Interviewer: The target is an EcoEI R protein C-terminal domain-containing protein from a Bacillota bacterium.

Target sequence: MIHLAREDVLRGLERFRSIAKQDFLASNLTGNPDFWAAQAAARREQYDRLIEAIQESGVSGAVEQAIEWYNELPPLHEEPEFGKPDARGKKQALEVFFKAVGIDRRTIRDARDQKAARM

Starting nanobody, numbered sequentially: DVQLVESGGGLVNPGGSLRLSCAASGRTISDDVMGWFRQAPGKEREFVVAIFSDGITIDAVSLEGRFTISRDNAKNTVYLQINSLRPEDTAVYYCASSDFFGPGIPLFPERFDYWGQGTLVTVSS

Predicted complex (target, then binder):
């Protein structure tokens, strides 16, 4: 059940996008600046896509789209440390969005299982 | 109540090693971002190292890889291994946690929800 007003969700996403921009600039303070810069850029882009999805289809439509994007991510637990910073950034951004709108992992897992059963 | 309790601090010689522990209670940390910060006298709290729930780590470049975080989910505990200790490593070391869904990378103290009371590490000169 989505219980946040559209404007509250958009304001949260704009804040998260700003944090991703800050992290991009701070990446050179880390021991792996190329990875963390790419990861932060991917989060910023994903938040932009979520904002656009809300503007086009409302929060419920954006949730449906986000679940599709999340299910398309590669399995990251098999990656070496610092592999696929773009996918890792997308994953973090989508999970932050799900938490912000009150979607739990069970809902995401059920949608993925339904998609897999159609194949 | 969530509690993080650091232990393992003490007096050590330069060039030595030390392992700090942070035991968590009131919350399972397996999905959390866990981090270590330190604060030397008269300085601001400084990021040291953090670990995401999937095992990826992030460290401060200024510490030259001498600090390693690890996690034992079965014991609900994280560790900080400090190698090649220097007098400038003298500080109070703090354990911190944030849930996995935090919006940023864990370089800044304001991104953490729970904090321990700290454990003092003193490196003699």
């Amino acid at each position: 059940m989505i219980h946040l007003a559209r404007e509250d969700v958009l304001r949260g996403l704009e804040r998260f996008r700003s944090i991703a921009k800050q992290d991009f600039l701070a990446s050179n303070l880390t021991g792996n600046p190329d990875f963390w810069a790419a990861q932060a850029a991917a989060r910023r882009e994903q938040y932009d896509r979520l904002i656009e999805a809300i503007q086009e289809s409302g929060v419920s439509g954006a949730v449906e789209q986000a679940i599709e994007w999340y299910n398309e991510l590669p399995p990251l637990h098999e990656e070496p440390e610092f592999g696929k910073p773009d996918a890792r950034g997308k994953k973090q951004a989508l999970e932050v969005f799900f938490k912000a709108v009150g979607i739990d992992r069970r809902t995401i897992r059920d949608a993925r299982d339904q998609k897999a059963a159609r194949m | 109540d969530v509690q993080l309790v650091e232990s393992g601090g003490g007096l050590v010689n330069p060039g030595g090693s030390l392992r700090l522990s942070c035991a968590a209670s009131g919350r399972t940390i397996s999905d959390d971002v866990m981090g270590w910060f330190r604060q030397a006298p008269g300085k601001e709290r400084e990021f040291v190292v953090a670990i995401f729930s999937d095992g990826i780590t992030i460290d401060a470049v200024s510490l030259e890889g001498r600090f390693t975080i690890s996690r034992d989910n079965a014991k609900n505990t994280v560790y900080l291994q400090i190698n090649s200790l220097r007098p400038e490593d003298t500080a109070v070391y703090y354990c911190a946690s944030s849930d996995f869904f935090g919006p940023g990378i864990p370089l800044f103290p304001e991104r953490f929800d729970y904090w321990g009371q700290g454990t003092l590490v003193t490196v003699s000169s």

Designer: All structures and outcomes here are computed predictions, not measurements.

Interviewer: Does D59L with F108K make the binder stick better?

Designer: No, predicted binding is worse. In CDR2, leucine keeps the backbone pairing with target G31 but loses the aspartate's additional hydrogen bond to it. In CDR3, lysine gives up the phenylalanine's packing against target A26. Either loss could matter, despite a new salt bridge from binder D31 to target R109.

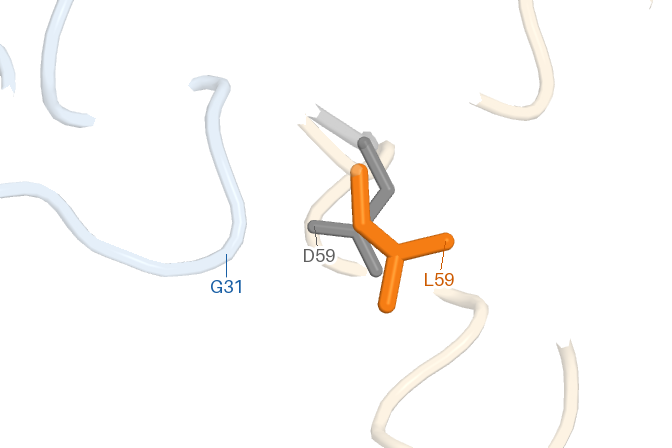
D59L beside target G31, with the old side chain gray, the new one orange and the target blue. These views use one predicted model apiece and draw its polar contacts as dashes; the text counts only contacts that most of the models share.

Interviewer: How does F101L with G102L stack up against the parent?

Designer: Ahead in predicted binding, so it becomes the parent. In CDR3, F101 touches target E95, V96 and K99, whereas leucine keeps only E95. Position 102 retains its backbone hydrogen bond to target Q92. These contacts don't explain the gain.

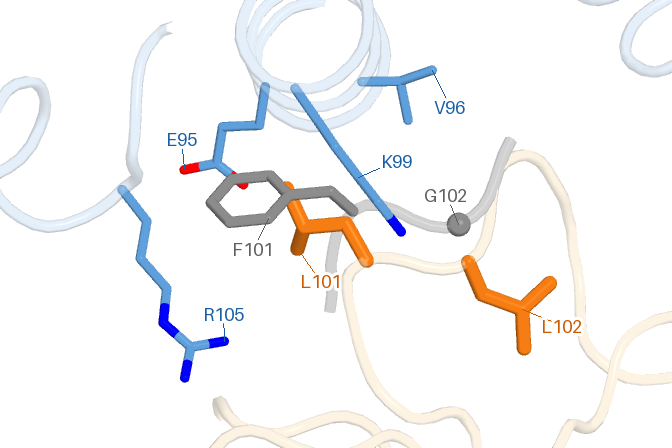
F101L and G102L near target E95, V96, K99 and R105.

Interviewer: Does S98G strengthen binding?

Designer: No, modelled binding gets weaker. Neither residue at this CDR3 position steadily touches the target, but nearby contacts rearrange, and binder P103 loses target V96. The effect is presumably indirect.

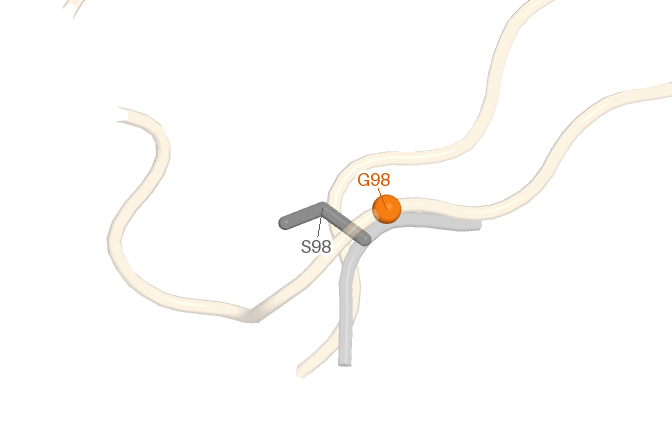
S98G, with no target residue close enough to show.

Interviewer: Is binding lower or higher after L101I and L107F?

Designer: Much lower, by prediction. Residue 101 trades target E95 for K99, while CDR3 residue 107 keeps target T30 and adds L29. Isoleucine's branching or phenylalanine's bulk may fit poorly, but their effects can't be separated.

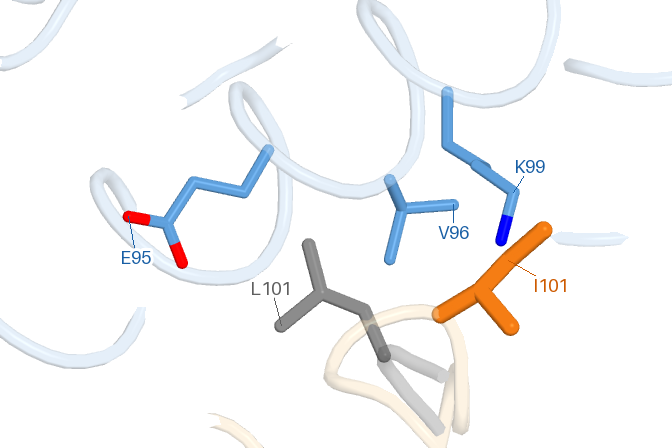
L101I near target E95, V96 and K99.

Interviewer: Could P103T weaken the interaction?

Designer: Yes, it is predicted to. This CDR3 proline nestles against F16, I19 and V96 on the target's helices. Threonine makes no lasting contact, and binder G104 loses its backbone hydrogen bond to target Q92. Proline's nonpolar ring probably both suits the hydrophobic patch and holds the loop's shape.

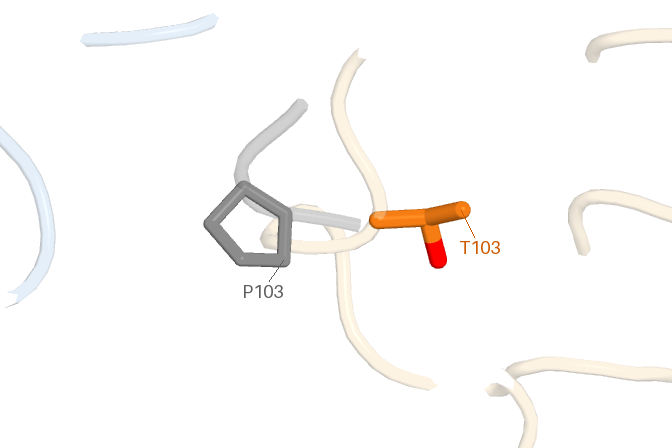
P103T, with the old binder laid onto the new pose.

Interviewer: Any binding penalty from L107E with F108S?

Designer: Yes, a large predicted penalty. In the parent, L107 rests against target T30 and F108 against target Q22. The variant can't be placed reliably, so its contacts are unknown. Replacing both hydrophobic side chains with polar ones may remove useful packing.

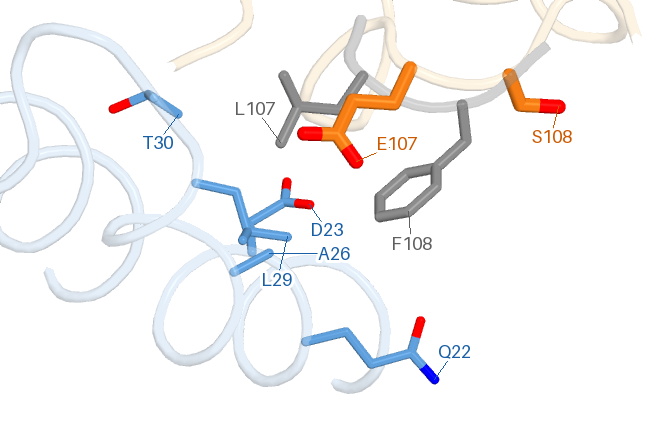
L107E and F108S with target Q22, D23, A26, L29 and T30.

Interviewer: Does I105L make the binder stick better?

Designer: Yes, it improves predicted binding and is carried forward. At this CDR3 position, both isomers pack against target D23 and W36 and make a backbone hydrogen bond to D23. Elsewhere, binder L101 gains target K99, while binder T57 loses its hydrogen bonds to target E81. Leucine's shape may fit better, though the contacts don't show why.

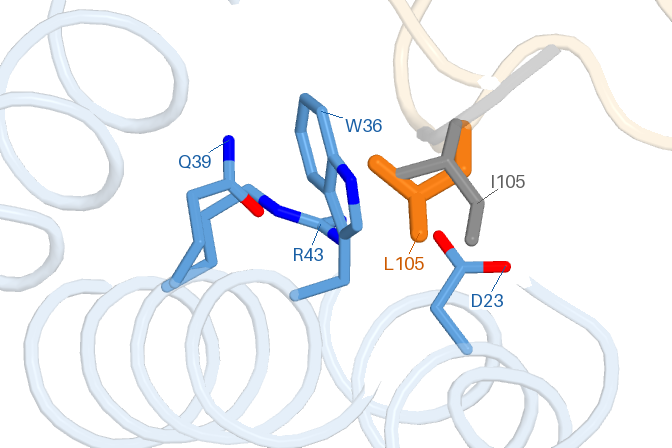
I105L among target D23, W36, Q39 and R43.

Interviewer: How does F52Y with F100E compare with the parent?

Designer: Roughly level in the predictions, so the parent stays. Either ring at CDR2 position 52 lies against target W36. In CDR3, glutamate loses the phenylalanine's contact with target R105 and forms no steady salt bridge, despite the complementary charge.

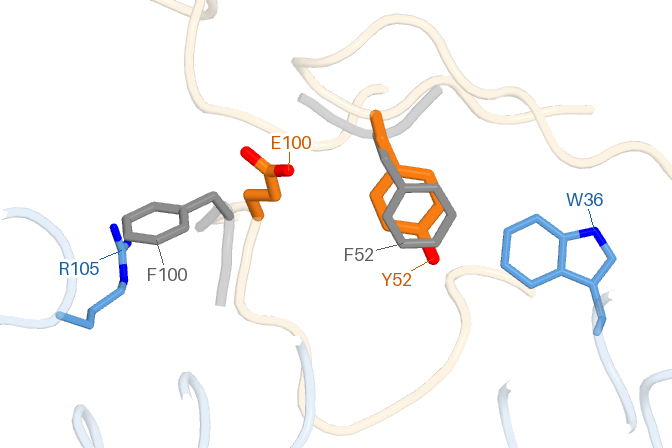
F52Y and F100E near target W36 and R105.

Interviewer: Do T57E and R111I strengthen binding?

Designer: No, computed binding gets weaker. T57 in CDR2 only grazes the target, and glutamate there puts a negative charge beside target E81. In CDR3, isoleucine removes the arginine's salt bridge to target D23. Both changes look electrostatically unfavorable.

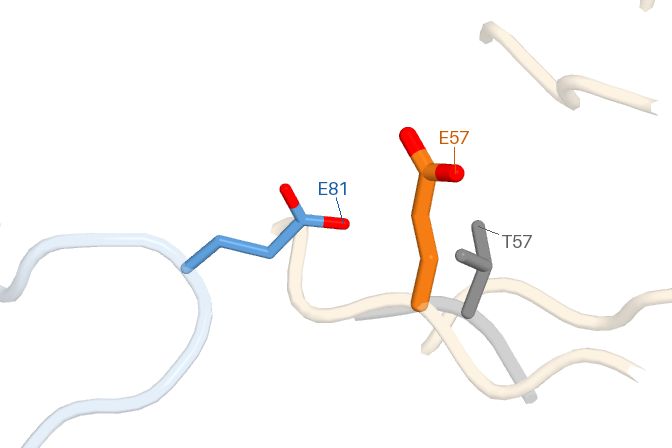
T57E beside target E81.

Interviewer: Is binding lower or higher after D59E and R111F?

Designer: Predicted binding is far lower, and no dependable pose emerges. The parent's D59 hydrogen-bonds to target G31, and its R111 pairs with target D23. Glutamate may be too long for the first role, and phenylalanine lacks the charge for the second.

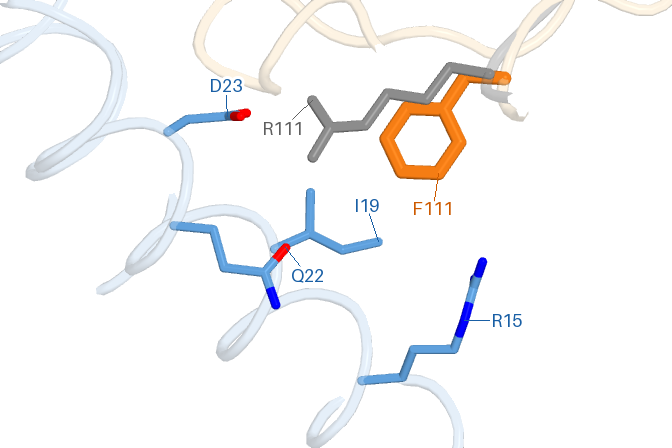
R111F laid onto the parent's pose, near target R15, I19, Q22 and D23.

Interviewer: Could F108Y weaken the interaction?

Designer: Unlikely; it is expected to stay similar. Phenylalanine only brushes target D23 and A26, while tyrosine settles against Q22. The added hydroxyl seems tolerated, but isn't kept.

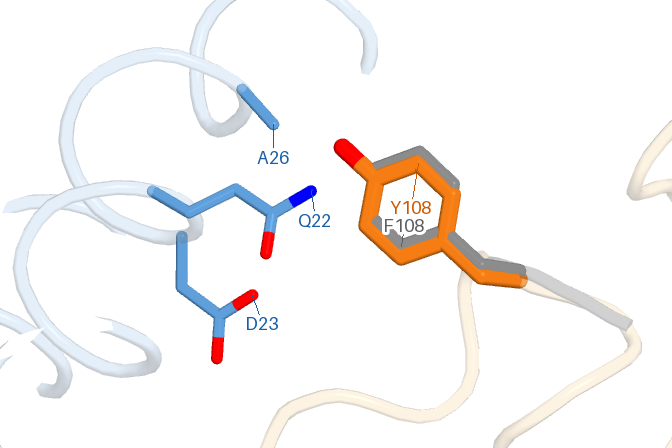
F108Y near target Q22, D23 and A26.

Interviewer: Any penalty from I56V with T57A?

Designer: None predicted, and no bonus either, so neither is kept. In CDR2, the smaller valine holds target W36 and E81 but loses R88. Alanine gains a hydrogen bond to target E81 through its backbone, which needs no threonine hydroxyl.

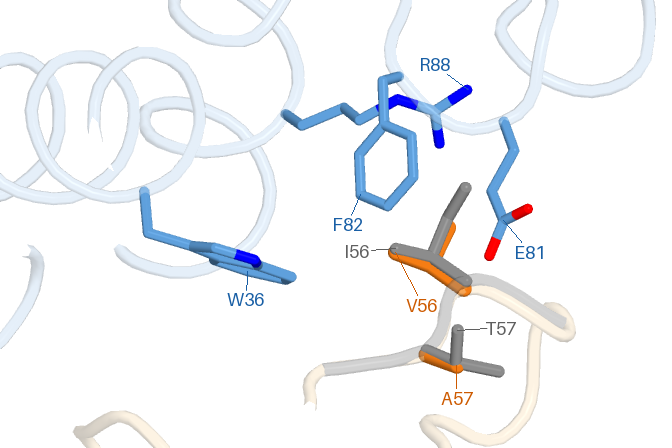
I56V and T57A near target W36, E81, F82 and R88.

Interviewer: Does I56D with L101W make the binder stick better?

Designer: No, modelled binding is much worse, and the pose shifts. Aspartate loses the isoleucine's packing against target W36, E81 and R88. Tryptophan merely skims target K99 and R105, whereas leucine sits against E95 and K99. Charge at a packing site, excess bulk, or both could be responsible.

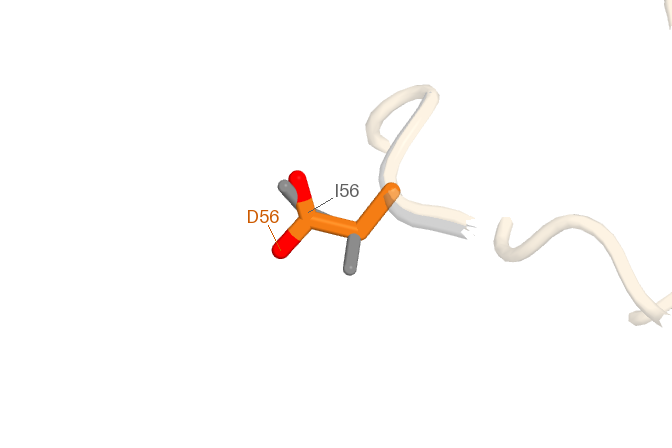
I56D, with the old binder laid onto the new pose.

Interviewer: How does S98G with L102M stack up?

Designer: Ahead in the predictions, and it becomes the parent. Position 98 still has no steady contact, and 102 keeps its backbone bond to target Q92, so the contacts leave the gain unexplained. S98G alone hurts an earlier parent, which hints at flexible methionine or the combination as the cause.

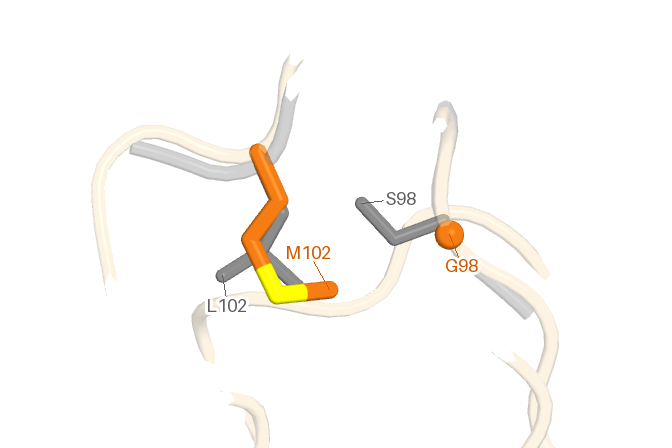
L102M and S98G, with no target residue close enough to show.

Interviewer: Do L105I and R111P strengthen binding?

Designer: No, predicted binding gets far weaker. Isoleucine keeps target D23 and W36 but reverses an earlier favorable mutation. Proline loses the arginine's salt bridge to target D23 and hydrogen bond to Q22. Binder P103, G104 and F108 also lose contacts, suggesting a wider disturbance of CDR3.

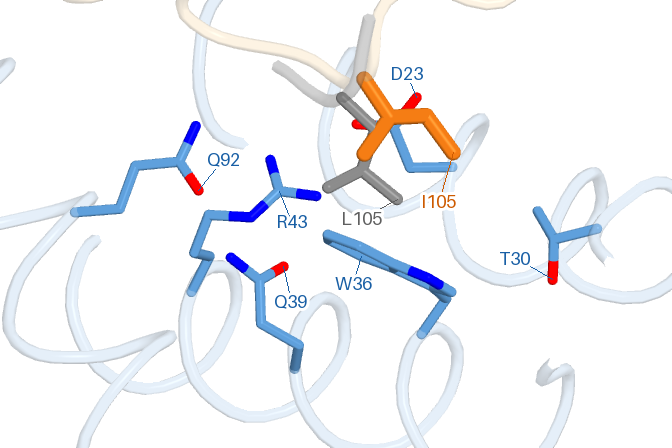
L105I among target D23, T30, W36, Q39, R43 and Q92.

Interviewer: Is binding lower or higher after I56L and L101F?

Designer: Neither; it is predicted to be essentially the same, so the parent stays. Leucine at 56 adds target F35 and F82, while either residue at 101 touches target E95, K99 and R105. Broader contact need not mean a better design.

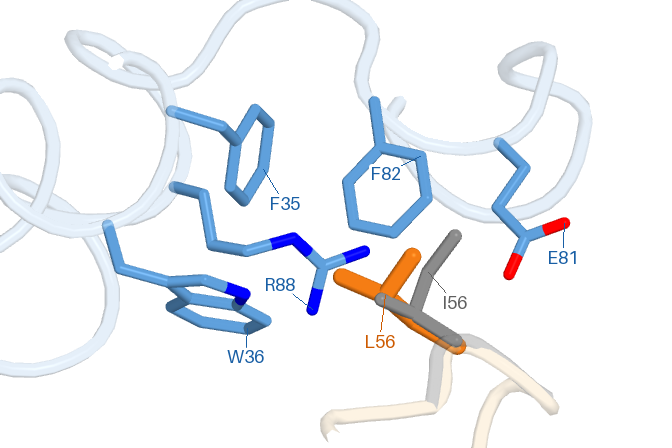
I56L near target F35, W36, E81, F82 and R88.

Interviewer: Could F100Y weaken the interaction?

Designer: Unlikely; computed binding stays similar, and F100 remains. Phenylalanine lies against target R105 and R109. Tyrosine adds a hydrogen bond to R105 but loses R109, plausibly an even trade.

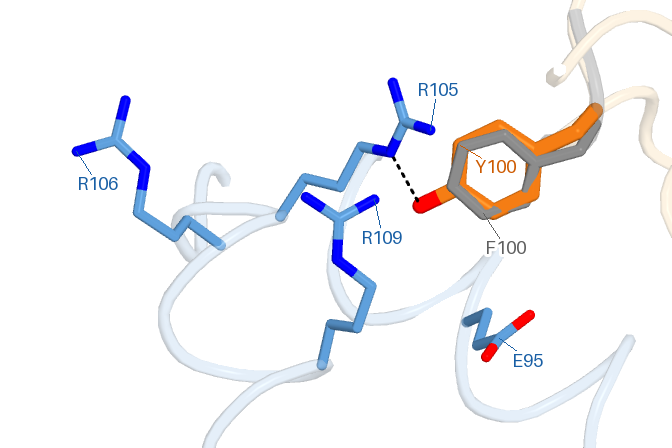
F100Y near target E95, R105, R106 and R109.

Interviewer: Which design comes out best overall?

Designer: The one carrying S98G, F101L, G102M and I105L. Its predicted binding is far better than the starting nanobody's, and its interface is modelled with confidence.

Final sequence: DVQLVESGGGLVNPGGSLRLSCAASGRTISDDVMGWFRQAPGKEREFVVAIFSDGITIDAVSLEGRFTISRDNAKNTVYLQINSLRPEDTAVYYCASGDFLMPGLPLFPERFDYWGQGTLVTVSS

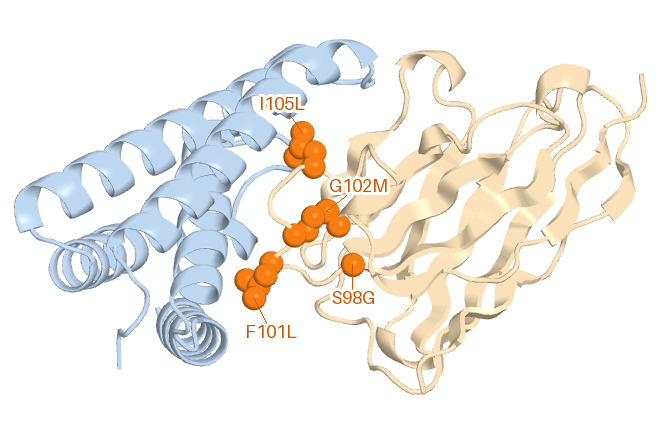
The final complex, with the target pale blue, the binder pale orange and the changed side chains as orange spheres.

Interviewer: What does this target want from a binder?

Designer: The predictions favor a largely hydrophobic CDR3 against the target's helices. That means proline at 103 for target F16, I19 and V96, leucine at 105 for target D23 and W36, and backbone bonds from 102 and 104 to target Q92, with M102 favored alongside G98. Arginine at 111 pairs with target D23, and every variant replacing it fares worse, though each carries another mutation.

Outside CDR3, they favor an aromatic ring at 52 and aliphatic side chains at 56 and 58 around target W36. Binder D59 and framework V61 hold the target's backbone at G31 and L29.

Conservative mutations at binder positions 52, 56, 100 and 108 appear tolerated, as does leucine or phenylalanine at 101. The predictions argue against threonine at 103. Less certainly, since these mutations come in pairs, they also argue against acidic residues at 56 or 57, replacing D59 or L107, isoleucine or tryptophan at 101, and losing the ring at 108.